Designing a nanobody against a Mucilaginibacter receiver domain

The surface this nanobody covers is mostly helical, with adjoining loops, and mixes charged side chains with aromatic and aliphatic ones. It belongs to a response regulator receiver domain-containing protein from Mucilaginibacter.

Target sequence: MKKILLVDDNLDIVQIVEEVLAYEGFEVKAEMSGYGLIAIAEEYLPDLVILDYRLGDGNGGELCQQMKTCTALKHIPVIIFSAYIQPGSDLSDFGCDEVILKPFDLEVLAETVKRLLYRNAVKL

Starting nanobody: QVQLVESGGGLAKPGGSLRLSCVATGTISKRYFMGWYRQAPGKDRELVAEIGSAGLIYYADSVKGRFTISRDDAKNAVYLQMSDLKSEDTAVYYCNILEFVSTRGSIEVYSYWGQGTRVTVSS

Predicted complex (target, then binder):
């Protein structure tokens, strides 16, 4: 079973995303805060991480960058949730694999997760 | 058992256009990507474009702005409109389905291929 770590300080977002991804057959661990995220991820070893860009105690883009510099975590795909793309913010600046704008379509979220988790499943 | 039939390949001049079609028959879940891969002689097969059942689209960098993928769920078909063709687009193009089947907290992934349709771009 593929494991997803979700970080968003909006309980409504956490509840609906957790429900949708669990329905799709994923294990979901949800955190309301980015505090201590690197340690949590090193213990949980998720197959994919979803980070809200604006967290009450931090910045999801900076957390993504920290993950991508950590040897144990750098290969894990990261999706960033954002209400909008700010000037000077860029996918390449944080090293994330995908950005999903809020409000988002739940089926598109599920497809994005599957694409990132299974993008190398196609073989000759 | 899923079968894929491609059509629309052939000869084109640089700057020309071709439209590839692929029709799937058989029983498929509602959760799958349809797409196009290509393989030039002596090279590995590479993803060209794909489209998910909820409309998520991907294009390889080499074809962005020149190729357009679309699907028709009523016909179980996927199309690749190729425009501004270049010699480096010469390859055998393969239709692919990547199917996701959810069972009791598990996802199984199945891949299905067509026979391929040749595209040749030359002056």
């Amino acid at each position: 079973m593929k494991k997803i770590l979700l970080v968003d300080d909006n309980l409504d977002i956490v509840q609906i995303v957790e429900e949708v991804l669990a329905y799709e057959g994923f294990e979901v661990k949800a955190e309301m805060s980015g505090y201590g995220l690197i340690a949590i991820a090193e213990e949980y070893l998720p197959d994919l991480v979803i980070l809200d860009y604006r967290l009450g105690d931090g910045n999801g883009g900076e957390l993504c960058q920290q993950m991508k510099t950590c040897t144990a975590l750098k290969h894990i795909p990261v999706i960033i949730f954002s209400a909008y793309i700010q000037p000077g913010s860029d996918l390449s600046d944080f090293g994330c694999d995908e950005v999903i704008l809020k409000p988002f379509d739940l089926e598109v979220l599920a497809e994005t997760v599957k694409r990132l988790l299974y993008r190398n499943a196609v073989k000759l | 058992q899923v079968q894929l039939v491609e059509s629309g390949g052939g000869l084109a001049k640089p700057g020309g256009s071709l439209r590839l079609s692929c029709v799937a028959t058989g029983t498929i879940s509602k959760r799958y990507f349809m797409g196009w891969y290509r393989q030039a002689p002596g090279k590995d097969r590479e993803l060209v474009a794909e489209i998910g059942s909820a409309g998520l689209i991907y294009y390889a960098d080499s074809v962005k702005g020149r190729f357009t993928i679309s699907r028709d769920d009523a016909k179980n078909a996927v199309y690749l409109q190729m425009s501004d063709l270049k010699s480096e687009d010469t390859a055998v193009y393969y239709c692919n389905i990547l199917e996701f089947v959810s069972t009791r907290g598990s996802i199984e992934v199945y891949s299905y291929w067509g026979q391929g349709t040749r595209v040749t771009v030359s002056s």

Every structure here is a computed model of the two proteins together, and every outcome is a prediction drawn from such models, not a measurement. Residues are numbered sequentially along each chain, without an antibody numbering scheme. Each trial alters the template, meaning the best design so far, which is initially the starting nanobody.

1. What happens on changing the binder's phenylalanine 100 to tyrosine and glycine 105 to aspartate? The variant scores below the template. These substitutions add a hydroxyl and a negative charge to the CDR3 loop, but the nanobody cannot be placed reliably on the target before or after, so contacts offer no explanation.

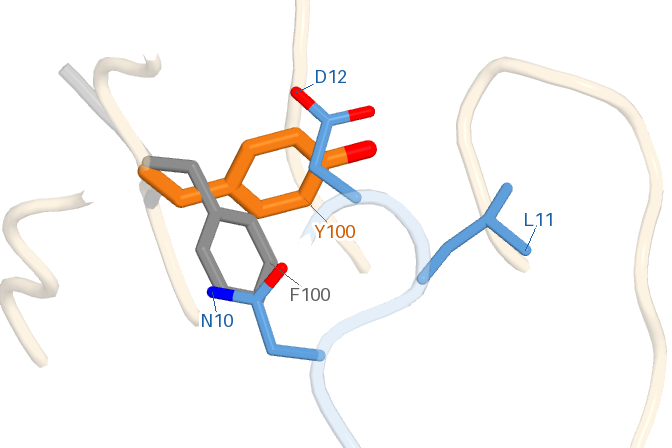
Phenylalanine 100 to tyrosine, with the old binder laid onto the new pose, shows the old side chain in gray, the new one in orange and target Asn10, Leu11 and Asp12 in blue. Throughout, dashed lines are the polar contacts of just the one model drawn; the text counts only contacts that most of the models share.

2. How does the binder fare with arginine 31 to tyrosine in CDR1 and glycine 52 to valine in CDR2? Predicted affinity is lower. One substitution removes a positive charge and the other adds a branched side chain. The binding position remains uncertain, leaving the cause unknown, and the starting design stays the template.

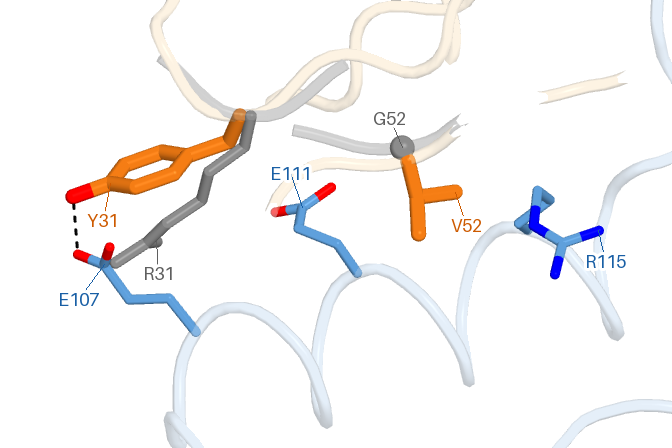
Arginine 31 to tyrosine and glycine 52 to valine appear with target Glu107, Glu111 and Arg115, the old binder laid onto the new pose.

3. What does serine 106 to proline do in CDR3? This design is superior by the score and becomes the template. The model now settles on a binding position, although Pro106 has no consistent contact with the target. Proline restricts the backbone, so the benefit may come from shaping the loop.

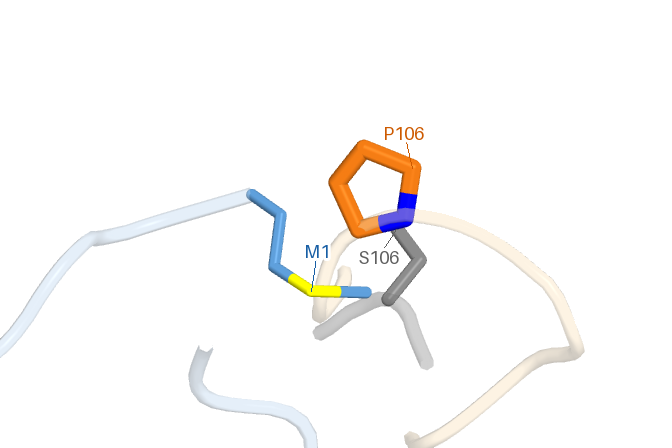
Serine 106 to proline is shown with target Met1.

4. What follows from glutamate 50 to aspartate in CDR2 with serine 102 to valine in CDR3? Predicted affinity is far higher, and both are carried forward. Asp50 keeps the salt bridge to target Arg115 using a shorter side chain, while Val102 rests against target Glu24, which serine only grazed. Binder Phe33 also gains contact with target Lys114, and binder Ile107 with target Gly25. The nanobody may be seating more closely, but neither substitution can be credited alone.

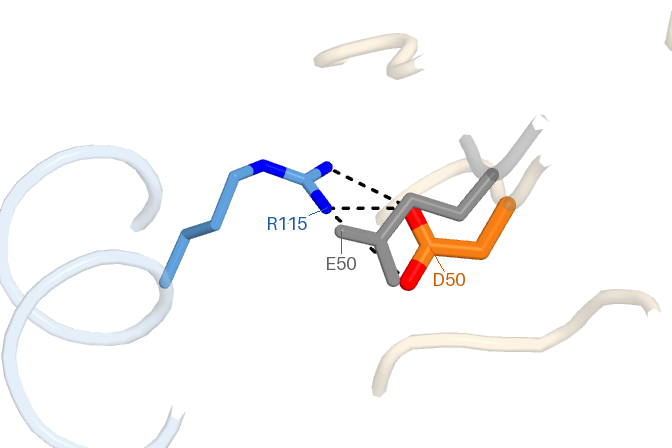
Glutamate 50 to aspartate is shown with target Arg115.

5. How do phenylalanine 33 to leucine and methionine 34 to arginine, both in CDR1, affect the design? It scores far below the template and loses its reliable placement. The ring of Phe33 lies against target Glu111, Lys114 and Arg115, whose long carbon stems leucine may cover less well. Met34 has no steady target contact, but a charge there could disturb the nanobody's own core.

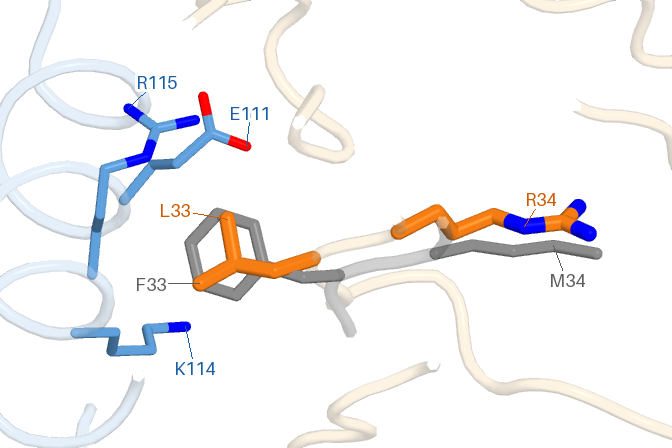
Phenylalanine 33 to leucine and methionine 34 to arginine appear with target Glu111, Lys114 and Arg115.

6. What is the effect of isoleucine 57 to glutamate in CDR2? The variant is expected to be a weaker binder. Like isoleucine, the glutamate only brushes target Arg115, forming no salt bridge despite the opposite charge. Binder Leu47 and Pro106 gain contact with target Arg119 and Met1, respectively, while binder Ile107 leaves target Gly25. These mixed shifts do not clearly explain the decline.

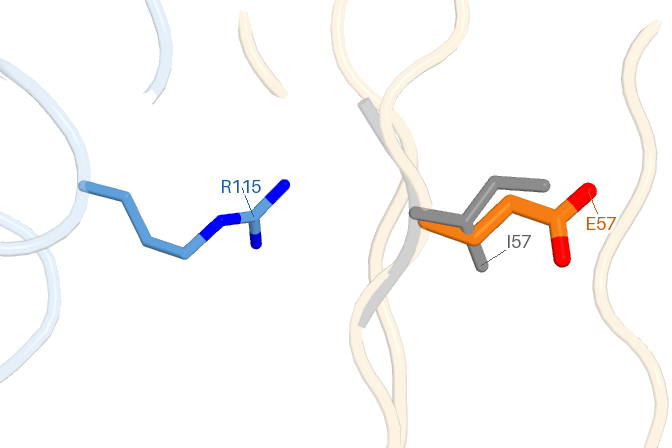
Isoleucine 57 to glutamate is shown with target Arg115.

7. What comes of leucine 56 to phenylalanine in CDR2 and asparagine 96 to alanine in CDR3? The pair is far inferior by the score, with no dependable binding position. In the template, Leu56 sits against target Glu111 and Thr112 and makes backbone hydrogen bonds to Glu111 and Arg115. A bulky ring might disrupt that fit. Asn96 only skims target Val122, though its replacement could also matter.

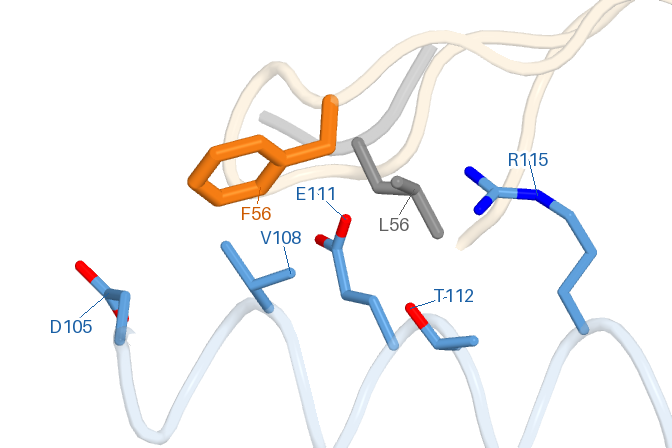
Leucine 56 to phenylalanine appears with target Asp105, Val108, Glu111, Thr112 and Arg115.

8. How does leucine 56 to proline perform alongside leucine 98 to glutamate in CDR3? Predicted affinity is much lower, and the placement becomes uncertain. Proline lacks a backbone amide hydrogen, which could break the hydrogen bonding at binder position 56. Glutamate meanwhile puts a charge where Leu98 makes a nonpolar contact with target Val122. Either could be responsible.

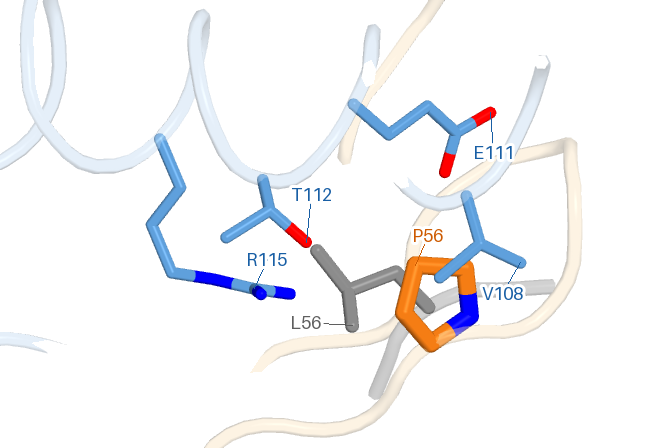
Leucine 56 to proline appears with target Val108, Glu111, Thr112 and Arg115.

9. What happens when CDR2 takes serine 53 to glycine and isoleucine 57 to threonine? The result scores far below the template. Gly53 retains the backbone hydrogen bond to target Glu111 but loses the one from serine's hydroxyl, and Thr57 stays at the fringe of target Arg115. Binder Leu56 also loses its backbone bond to Glu111, and binder Ile107 separates from target Gly25 and Phe26. New packing at target Tyr118 and Arg119 apparently cannot make up for these losses.

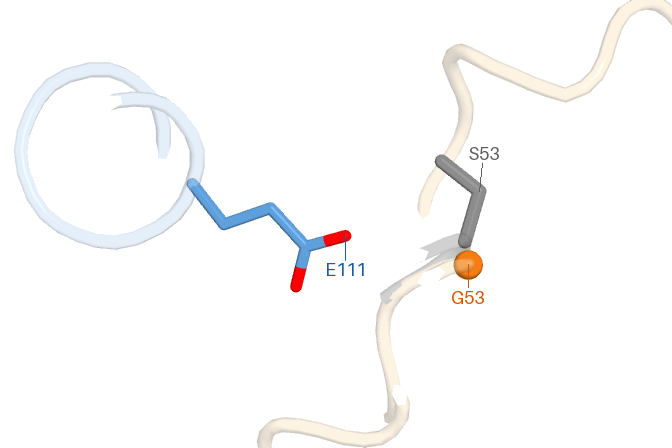
Serine 53 to glycine is shown with target Glu111.

10. What about returning aspartate 50 to glutamate while changing the binder's serine 111 to glutamine in CDR3? This is expected to be a much weaker binder. The salt bridge from position 50 moves from target Arg115 to Arg119. Gln111 hydrogen-bonds to that same Arg119, as do binder Tyr37 and Asn96, whereas serine just reached target Val122 and Lys123. Packing against target Val122 and Leu124 is lost. Giving up the Arg115 bridge may be costly, though glutamate does form it in an earlier template, so length alone is not the explanation.

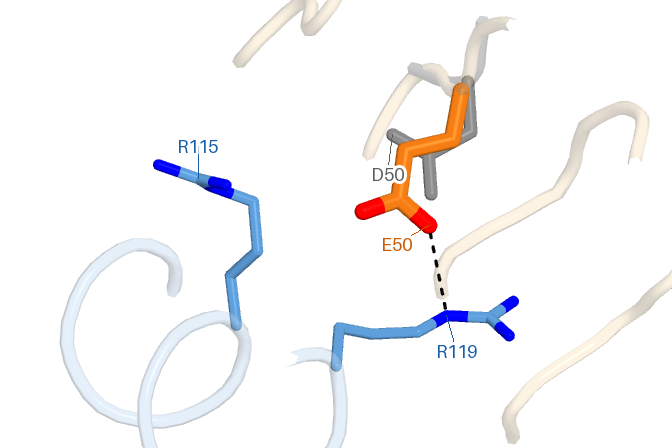
Aspartate 50 to glutamate appears with target Arg115 and Arg119.

11. How does the design respond to arginine 31 to serine and aspartate 50 to asparagine? It is far inferior by the score. Arg31 forms a salt bridge with target Glu24 while lying near the like charge of target Lys114; serine hydrogen-bonds to Lys114 instead. Asn50 reduces the bridge with target Arg115 to a hydrogen bond, and CDR3 loses packing against target Glu24, Gly25 and Phe26. Together, neutral hydrogen bonds seem a poor exchange for the two charge pairs.

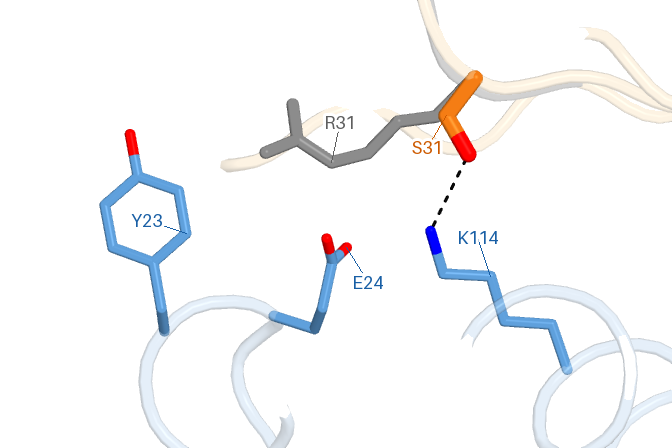
Arginine 31 to serine appears with target Tyr23, Glu24 and Lys114.

12. What results from leucine 56 to phenylalanine with tyrosine 58 to glutamine, both in CDR2? Predicted affinity is far lower, and the model finds no trustworthy arrangement. Glutamine removes the ring that Tyr58 lays against target Arg115. Phenylalanine at position 56 again accompanies a large decline, which suggests a poor fit, though neither trial isolates it.

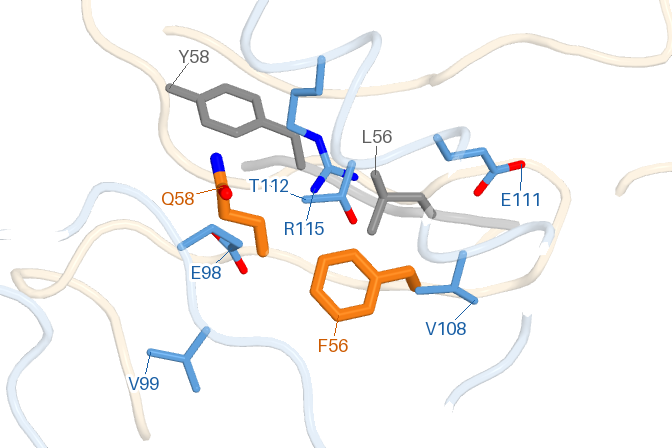
Leucine 56 to phenylalanine and tyrosine 58 to glutamine appear with target Glu98, Val99, Val108, Glu111, Thr112 and Arg115.

13. Where do serine 53 to arginine and tyrosine 58 to isoleucine leave the design? It scores far below the template, without a well-defined binding position. Arginine could in principle pair with target Glu111, but it may be too long for the place where Ser53 bonds to that residue. Losing the aromatic face against target Arg115 is another possible cause.

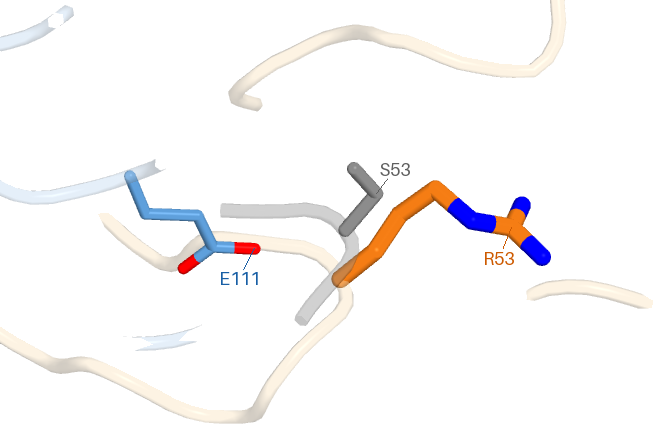
Serine 53 to arginine is shown with target Glu111.

14. What is the outcome of glycine 55 to alanine in CDR2 and leucine 98 to phenylalanine? A much weaker binder is expected, and its placement is unclear. Gly55 hardly meets target Glu111, but it may allow a turn that alanine strains. Phenylalanine may also be too large where Leu98 meets target Val122.

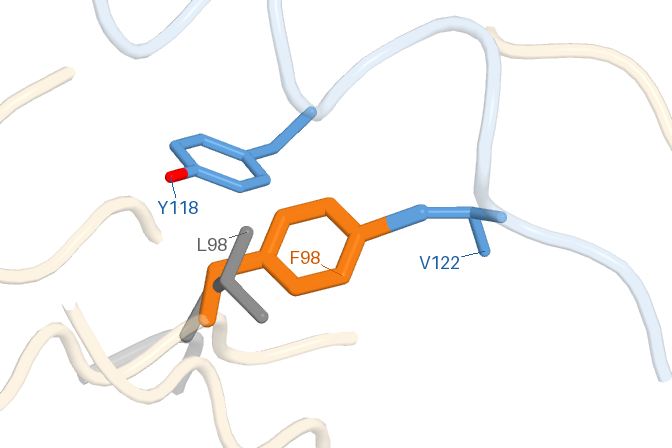
Leucine 98 to phenylalanine appears with target Tyr118 and Val122.

15. How do phenylalanine 33 to tyrosine and glycine 105 to proline work together? The variant is far inferior by the score and cannot be positioned with confidence. The added hydroxyl may not fit where Phe33 meets target Glu111, Lys114 and Arg115. Alternatively, proline could distort CDR3 at Gly105, which has only glancing contact with target Met1. The design from trial 4 remains the template.

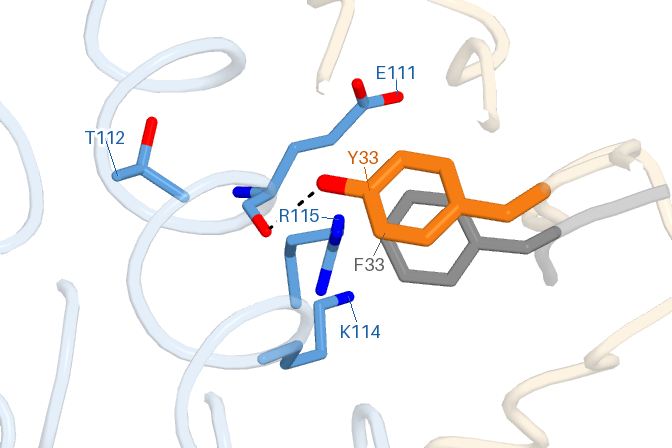
Phenylalanine 33 to tyrosine appears with target Glu111, Thr112, Lys114 and Arg115.

16. What do leucine 56 to threonine and, in CDR3, isoleucine 107 to proline bring? Predicted affinity is higher, and both enter the template. Thr56 keeps the backbone hydrogen bonds to target Glu111 and Arg115 and adds side-chain bonds to both, while its packing shifts from Thr112 to Val108. Pro107 lies against target Gly25 and Phe26, as isoleucine did. Framework residues Tyr37 and Leu47 engage target Arg119, although binder Val102 leaves target Glu24. The new hydroxyl and a stiffer loop may both help, but their effects are not separated.

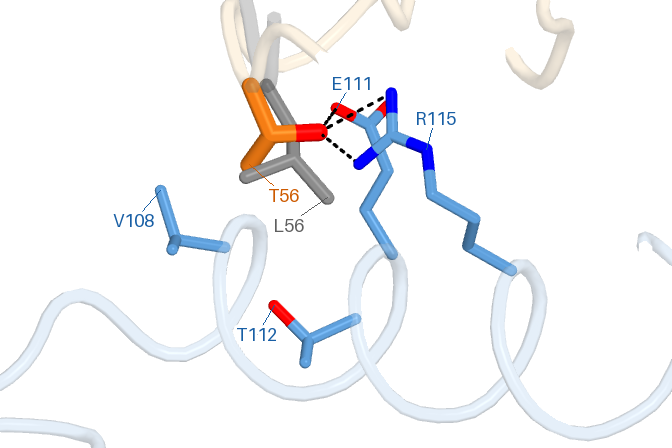
Leucine 56 to threonine appears with target Val108, Glu111, Thr112 and Arg115.

The design from trial 16 is the best overall. It carries Asp50, Thr56, Val102, Pro106 and Pro107, scores far above the start and has a confidently predicted interface.

Final nanobody: QVQLVESGGGLAKPGGSLRLSCVATGTISKRYFMGWYRQAPGKDRELVADIGSAGTIYYADSVKGRFTISRDDAKNAVYLQMSDLKSEDTAVYYCNILEFVVTRGPPEVYSYWGQGTRVTVSS

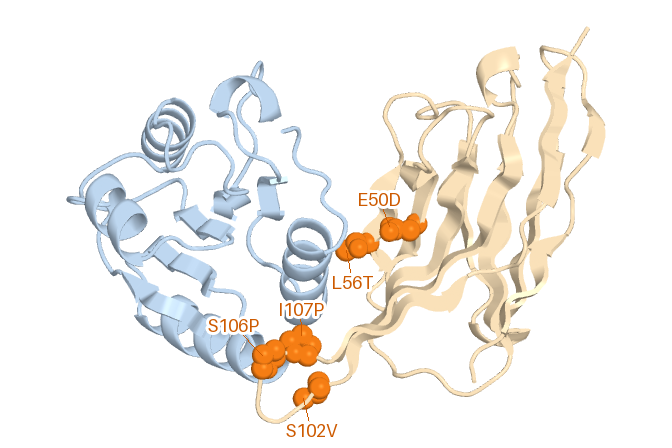
The whole final complex shows the target in pale blue and the binder in pale orange, with side chains that differ from the start as orange spheres.

The predictions favor a binder organized around target Glu111, Arg115 and Arg119. CDR2 meets Glu111 with backbone hydrogen bonds from positions 53 to 56, supported by the small hydroxyl side chains of Ser53 and Thr56. A short acidic side chain at binder position 50 pairs with both arginines, while binder Tyr37 and Asn96 hydrogen-bond to Arg119. A positive charge at binder position 31 complements target Glu24.

Around these polar contacts, the models favor aromatic rings at binder positions 33, 58 and 100 against the target's long charged side chains, and nonpolar Leu98, Phe100 and Val109 against target Tyr118. Prolines at binder positions 106 and 107 suit the patch formed by target Met1, Gly25 and Phe26, though only Pro106 is shown to help on its own.

The predictions disfavor a ring at binder position 56, removal of the hydroxyl at 53, an acid at 57, neutralizing 31 and 50 together, and the replacements tried for Phe33, Gly55, Tyr58 and Leu98. Most of these warnings come from paired substitutions, so they apply more firmly to the pairs than to any single residue.